An arginine on a strand, flanked by hydrophobic side chains and a short loop, is the most distinctive residue of this site on a muconolactone Delta-isomerase family protein from Curtobacterium flaccumfaciens. The binder is a helical miniprotein of 78 residues.

Target: MTTLIVGEIVDPTRVPSLMQEETAALTALRRDGIVGASYRSATAPQYIGFSDVADLDALRAALQQLPFVAQGAMTLRFQQVDAIPFPEDAAA

Starting binder: SEFAEKLKSKSIEELVELAKKYKDDGEKFLYVMIELKARYKKAEAEGDKKKAKRLKKILDDFKPILESHGPWAVIVVN

This is the structural model for those sequences.
Amino acid sequence: MTTLIVGEIVDPTRVPSLMQEETAALTALRRDGIVGASYRSATAPQYIGFSDVADLDALRAALQQLPFVAQGAMTLRFQQVDAIPFPEDAAA
Amino acid sequence: SEFAEKLKSKSIEELVELAKKYKDDGEKFLYVMIELKARYKKAEAEGDKKKAKRLKKILDDFKPILESHGPWAVIVVN
Repeated sequence: MTTLIVGEIVDPTRVPSLMQEETAALTALRRDGIVGASYRSATAPQYIGFSDVADLDALRAALQQLPFVAQGAMTLRFQQVDAIPFPEDAAA
Repeated sequence: SEFAEKLKSKSIEELVELAKKYKDDGEKFLYVMIELKARYKKAEAEGDKKKAKRLKKILDDFKPILESHGPWAVIVVN
């Protein structure tokens, strides 16, 4: 089970003073395997990430600690997803 | 911040010069980029295509410097 994480910047004026702390916090979450693949939207002020942490409540709690989220610069939404089992992918 | 608040009274030309001046100060540079982005969104909303295109080019020209300040800098200005 994988969870899509979308972080939308809702107050960019809070970002500059928090940016170094946020980068460090997200790097730590990625190092610890809590957050995996990470992207930025090409068209919106959004972080897009993926997590394989099974406990959604634990994932939400960990991400709520991010400085951008805790200080109101960014809001989060989560969408649990599963892979589509395309036949050609099973042929390994 | 007081720095960010004062940016609202600056011309586009003044904002560009401040961005150049503070290119190595990630926090101040980012405040200037956020203001330029706000001016861009306002120009789009007002239908001022010439000003919007000018501001888009300015933002695009600064993107390499913006990226040098970390993974979040481009996201917040996007």

All structures and binding changes described here are computational predictions rather than experimental observations.

The target's arginine, R40, forms a salt bridge with binder E67 and lies against binder V74 and I75. Binder W72 sits among target M19, E22, L26, Y47 and F68, while binder N78 hydrogen-bonds to the loop backbone. On the binder's third helix, E27, L30, Y31 and I34 surround target P16. Each step makes swaps in the working design, the best binder so far.

## Step 1: A4E

What does A4E do in the binder's first helix?

Result: Predicted affinity is essentially unchanged. Alanine has no lasting contact, whereas glutamate reaches target T13. Elsewhere, binder N78 loses its hydrogen bond to target A44. The added contact brings no net benefit, and the starting binder remains the working design.

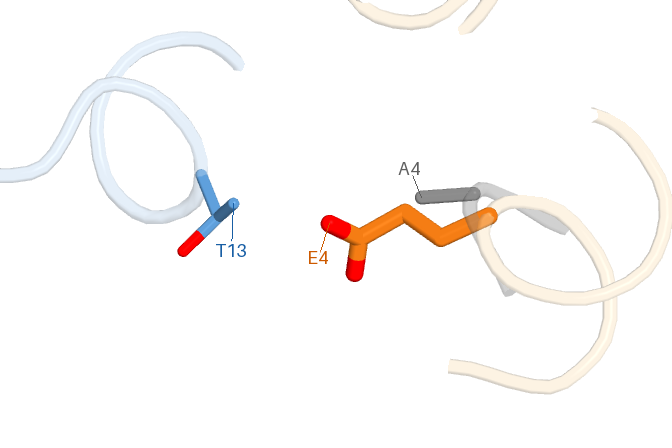
A4E beside target T13, with the old side chain gray, the new one orange and target residues blue. Only one of the repeated predictions is pictured each time, with dashes for its possible hydrogen bonds; some don't hold up in repeat predictions, and the text doesn't count them.

## Step 2: E27Y+V74Q

How does E27Y+V74Q, spanning the third and fifth helices, fare?

Result: The modelled interface deteriorates. Tyrosine keeps glutamate's contacts with target P16 and S17, and glutamine keeps valine's with target R40. These contacts do not explain the decline, and neither swap can be singled out.

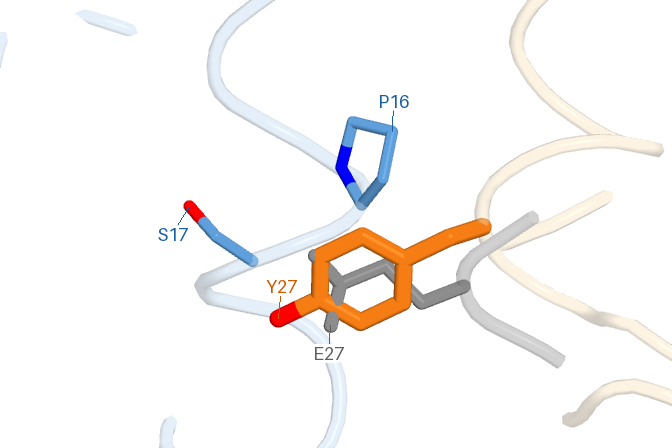
E27Y with target P16 and S17.

## Step 3: M33Y+I34K

What follows from M33Y+I34K in the third helix?

Result: This is a far poorer predicted binder, with no reliable placement on the target. Binder M33 has no regular target partner, while I34 rests on target P12 and P16. A charge against those nonpolar rings is a plausible cause, though the pair cannot establish it.

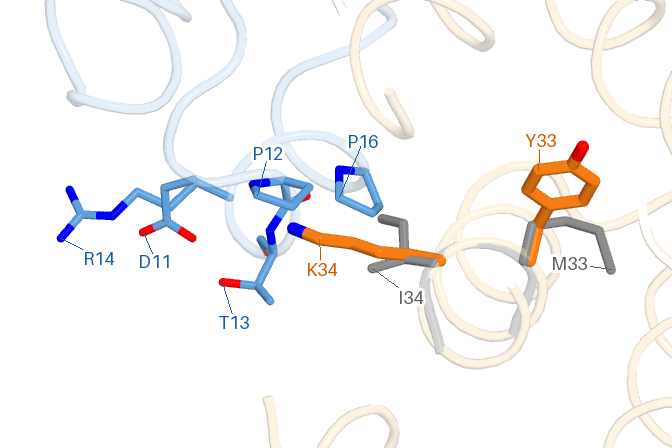
M33Y+I34K laid onto the earlier pose, near target P12, T13 and P16.

## Step 4: H69V

Does H69V, in the fourth helix, change anything?

Result: Predicted affinity increases, and H69V joins the working design. Histidine only grazes target M19, and valine makes no consistent contact here. The benefit may be indirect, since binder P71 gains a backbone hydrogen bond with target R40, although binder N78 loses its hold on target A44.

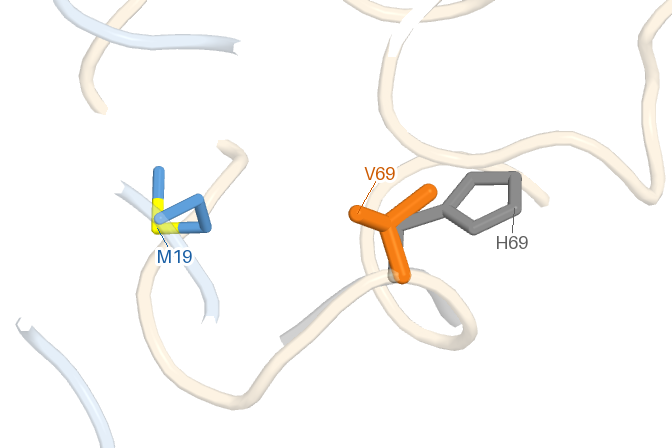
H69V beside target M19.

## Step 5: L30Y

How does the third helix respond to L30Y?

Result: The modelled interface deteriorates sharply. Leucine lies against target P16 and M19, whereas the tyrosine variant has no dependable binding arrangement. The larger, rigid ring probably does not fit this hydrophobic patch, and leucine stays.

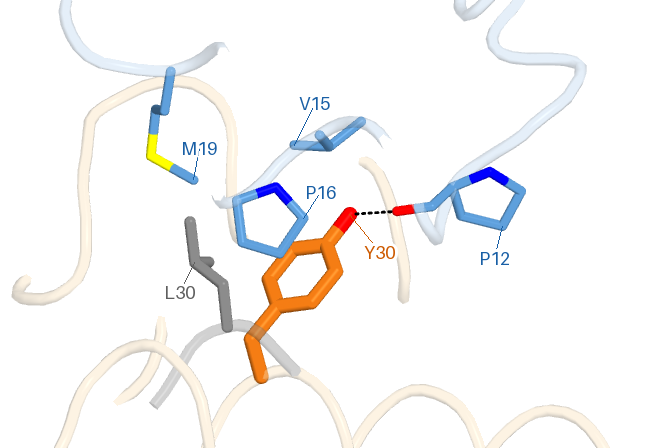
L30Y among target P12, V15, P16 and M19.

## Step 6: E27D

What happens when E27D shortens a side chain but keeps its charge?

Result: The variant is inferior by the score and is set aside. Glutamate touches target P16 and S17, while aspartate reaches only P16. Shorter reach could matter, as could aspartate's weaker preference for helices, but neither explanation is established.

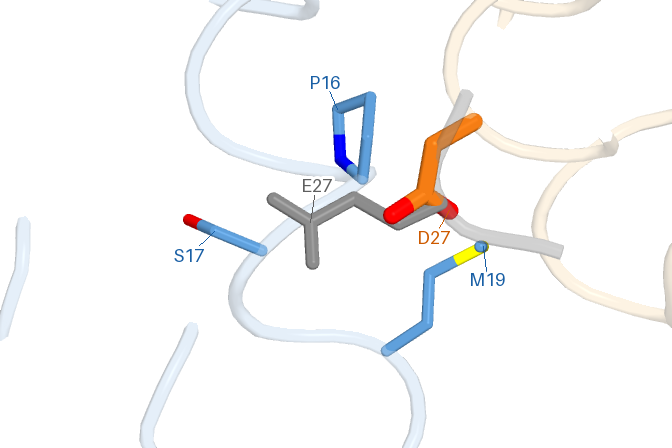
E27D with target P16, S17 and M19.

## Step 7: V76A

What is the effect of V76A in the fifth helix?

Result: The modelled interface improves, so V76A is carried forward. Valine only brushes target V15 and M19, whereas alanine settles against V15. Binder W72 gains a hydrogen bond to target T23, and binder N78 regains its bond to the target A44 backbone. The smaller side chain may let the helix seat more closely.

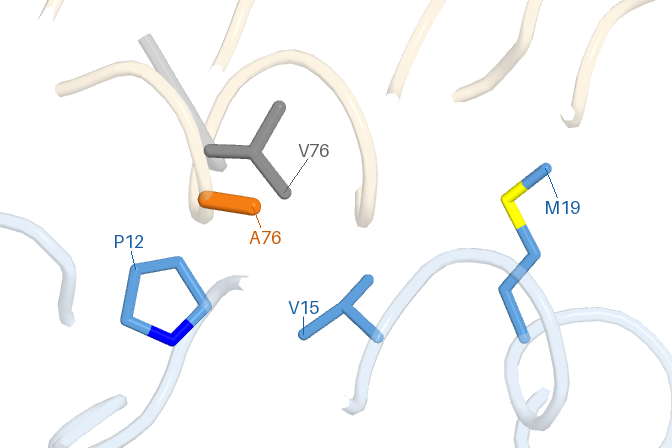
V76A near target P12, V15 and M19.

## Step 8: Y31E

How does Y31E, an acid replacing an aromatic ring, compare?

Result: Predicted affinity decreases, and tyrosine is retained. Both side chains touch target P16 from the third helix. Aromatic rings pair well with proline, so glutamate probably offers a less suitable surface for the same contact.

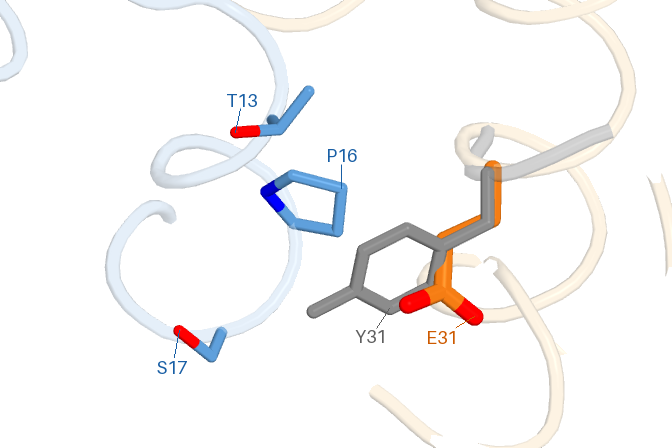
Y31E with target T13, P16 and S17.

## Step 9: E27G

What if E27G removes the side chain altogether?

Result: The variant is level by the score, and E27 stays. Glutamate's contact with target P16 fades to a graze, apparently without cost. Glycine is shorter than aspartate and also poor in helices, so neither idea from step 6 adequately explains that decline.

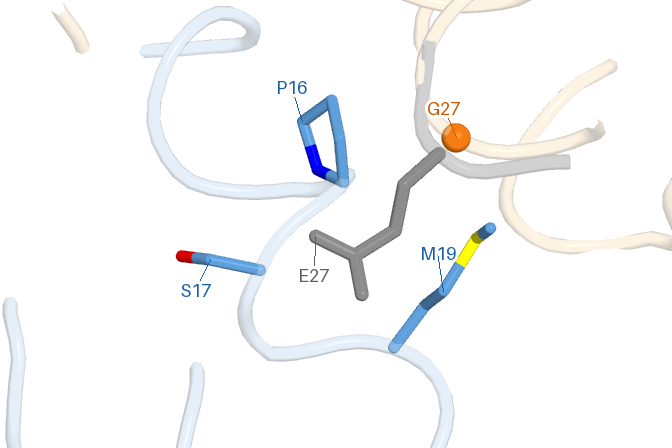
E27G near target P16, S17 and M19.

## Step 10: I34T

What does I34T do on the third helix?

Result: Predicted affinity decreases steeply. Isoleucine spans target P12, T13 and P16, but threonine retains only P12. Binder W72 also loses its contact with target M19 and its bond to T23. A smaller, polar side chain seems ill suited to covering the prolines.

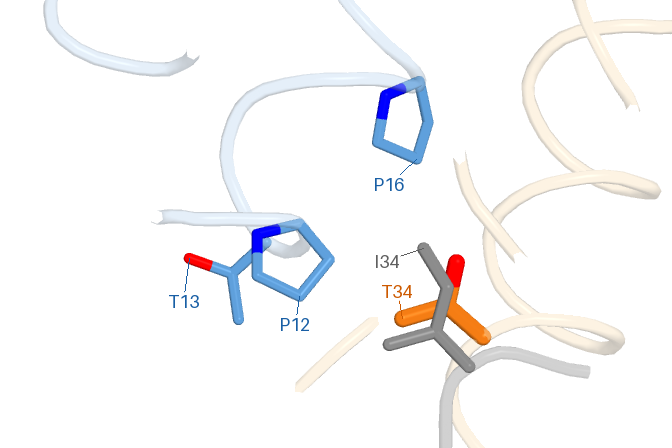
I34T with target P12, T13 and P16.

## Step 11: I34V

How does I34V, similar in shape to threonine but nonpolar, perform?

Result: It is a poorer predicted binder than the working design. Valine keeps target P12 and T13 but loses P16. The penalty is milder than threonine's, suggesting that both reach and hydrophobic character count.

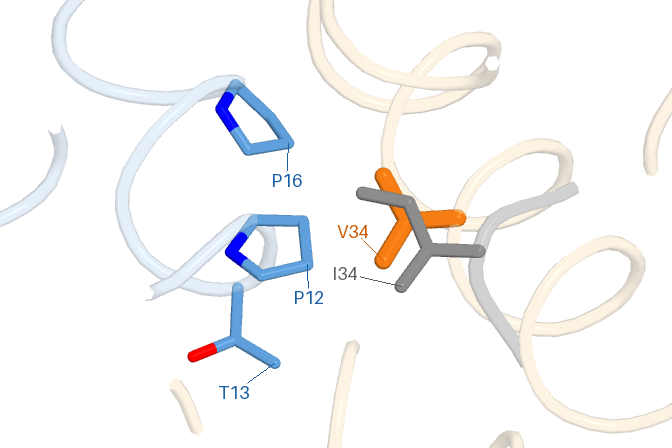
I34V against target P12, T13 and P16.

## Step 12: I34K

What does I34K do by itself?

Result: The variant is far inferior by the score. Isoleucine's contacts with target P12, T13 and P16 give way to a complex that cannot be placed reliably. Lysine alone could thus account for step 3, probably because its charge is costly to bury. Isoleucine stays.

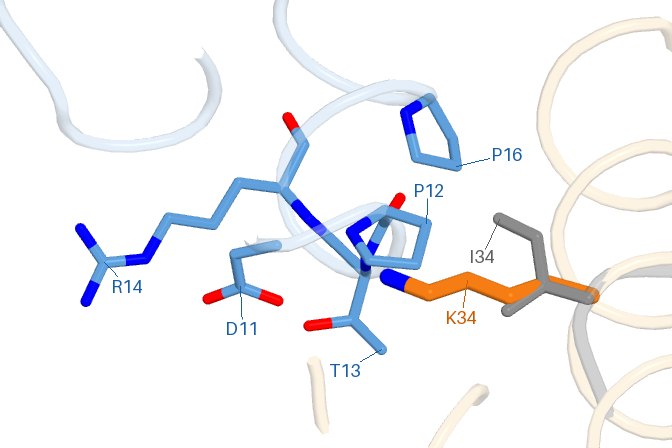
I34K laid onto the earlier pose, near target P12, T13 and P16.

## Step 13: I75H

How does the fifth helix take I75H?

Result: Predicted affinity decreases greatly. Isoleucine nestles among target I9, R40, P45, Q46 and Y47, while histidine leaves the binder's position uncertain. This pocket probably prefers a branched hydrocarbon to a flat, polar ring.

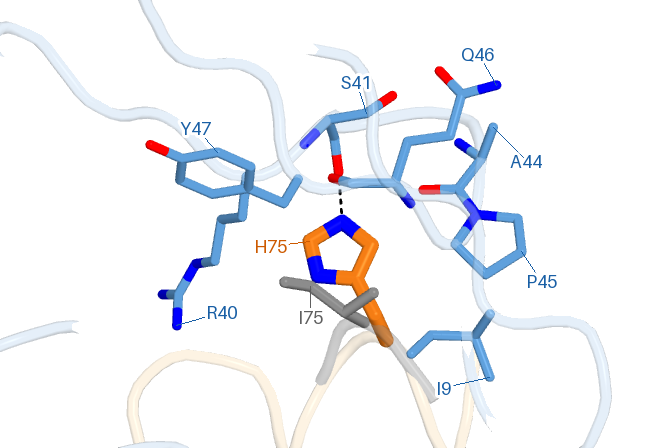
I75H among target I9, R40, P45, Q46 and Y47.

## Step 14: P64E+I75F

What comes of P64E+I75F, in the fourth and fifth helices?

Result: The modelled interface deteriorates markedly, and neither swap is kept. Binder position 64 has no stable target contact with either residue. Phenylalanine keeps most of isoleucine's partners but loses target Y47, and binder N78 loses its bond to target S41. Poor ring fit is plausible, though an effect of P64E cannot be excluded.

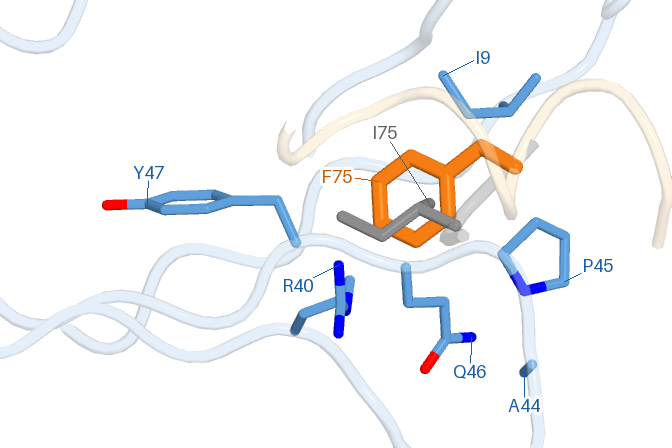
I75F with target I9, R40, P45, Q46 and Y47.

## Step 15: L30V

Does L30V, a smaller hydrophobic residue, alter the picture?

Result: Predicted affinity holds steady, and the working design keeps leucine. Valine preserves the contacts with target P16 and M19. Together with step 5, this suggests that the position tolerates modest shrinking much better than an aromatic ring.

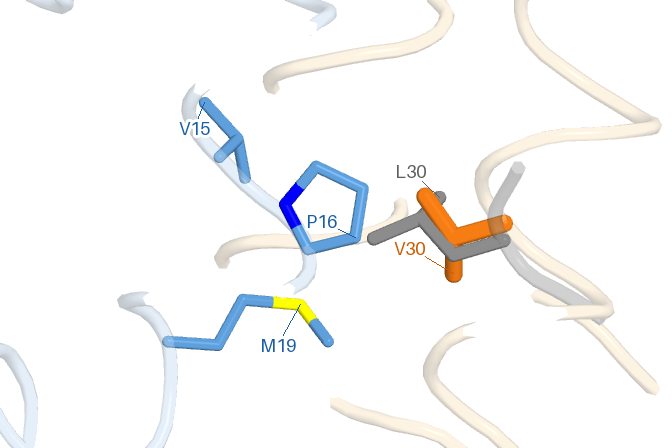
L30V beside target V15, P16 and M19.

## Step 16: W72A+N78W

What happens when W72A+N78W moves tryptophan from the fifth helix to the chain's end?

Result: This is a much poorer predicted binder. Alanine still touches target M19, E22 and F68 but loses L26, Y47 and the hydrogen bond to T23. The new tryptophan meets target R40 in place of asparagine's bonds to the S41 and A44 backbone. Binder E67 also loses its salt bridge. Either swap, or both, could be responsible.

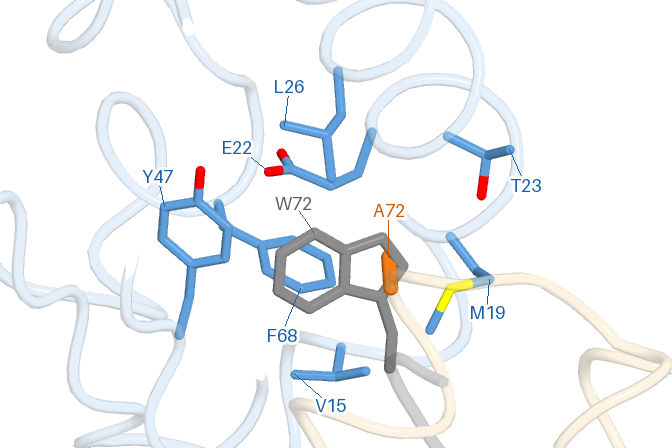
W72A among target M19, E22, T23, L26, Y47 and F68.

## Step 17: K50E

What does the charge reversal K50E do in the fourth helix?

Result: The modelled interface is about as good as before, and K50 stays. Neither side chain engages the target consistently, which probably explains the indifference to charge.

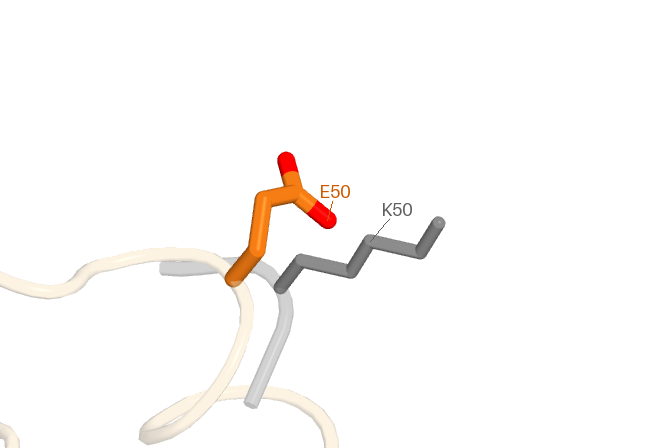
K50E, with no target residue near enough to draw.

## Step 18: K63R+V74L

How does K63R+V74L, in the fourth and fifth helices, compare?

Result: The pair is superior by the score and enters the working design. Leucine, like valine, lies against target R40, and may cover its hydrocarbon stem better. Binder N78 gains a bond to the target A42 backbone. These gains apparently outweigh the loss of binder E67's salt bridge and the like charge that R63 brings near target R40, where lysine has no lasting contact. Neither swap can be credited alone.

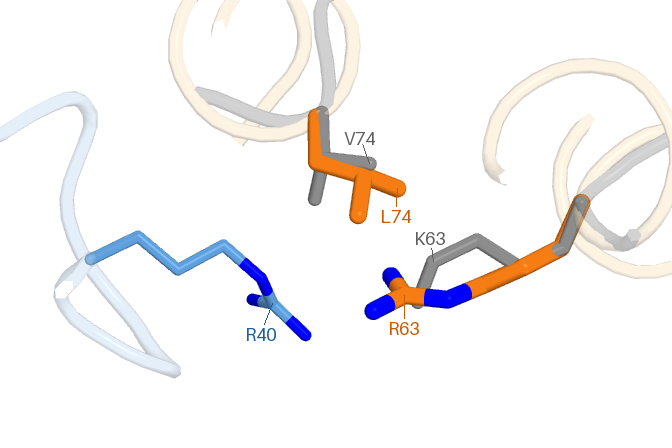
K63R+V74L around target R40.

## Step 19: N78W

What does N78W do with binder W72 left in place?

Result: Predicted affinity decreases sharply, so asparagine stays. It hydrogen-bonds to the backbone of target S41, A42 and A44, whereas tryptophan merely skims A42. A small amide probably matches this loop as a bulky ring cannot. N78W alone could explain step 16, leaving the cost of W72A unknown.

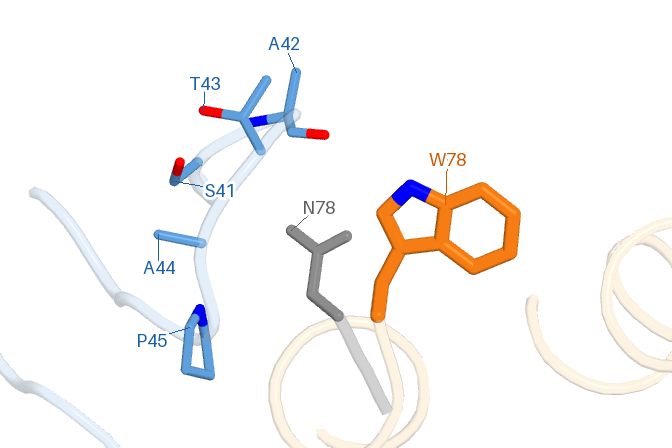
N78W beside target S41, A42, T43, A44 and P45.

## The resulting design

The best design carries K63R+H69V+V74L+V76A and is a far better predicted binder than the start.

Final binder: SEFAEKLKSKSIEELVELAKKYKDDGEKFLYVMIELKARYKKAEAEGDKKKAKRLKKILDDFRPILESVGPWALIAVN

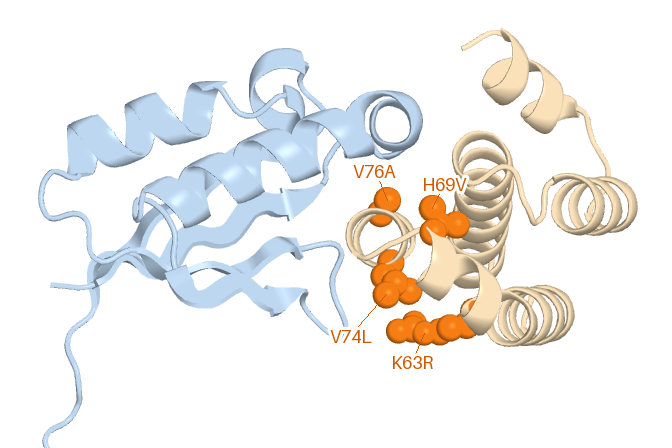
The final complex, with the target pale blue, the binder pale orange and changed side chains as orange spheres.

## What this target wants

On the binder's third helix, the predictions favor nonpolar cover for target P12, P16 and M19: isoleucine at 34, leucine or valine at 30, and tyrosine at 31. They disfavor shorter, polar or charged residues at 34, tyrosine at 30 and glutamate at 31. Position 27 accepts glycine but fares worse with aspartate.

Toward the binder's end, they favor isoleucine at 75 in the pocket beside target Y47, and asparagine at 78 for the loop backbone, with rings best avoided at both. Binder W72 makes broad contacts, although its contribution is never isolated. Around these anchors, the predictions favor a small alanine at 76, valine at 69, and arginine at 63 together with leucine at 74 beside target R40.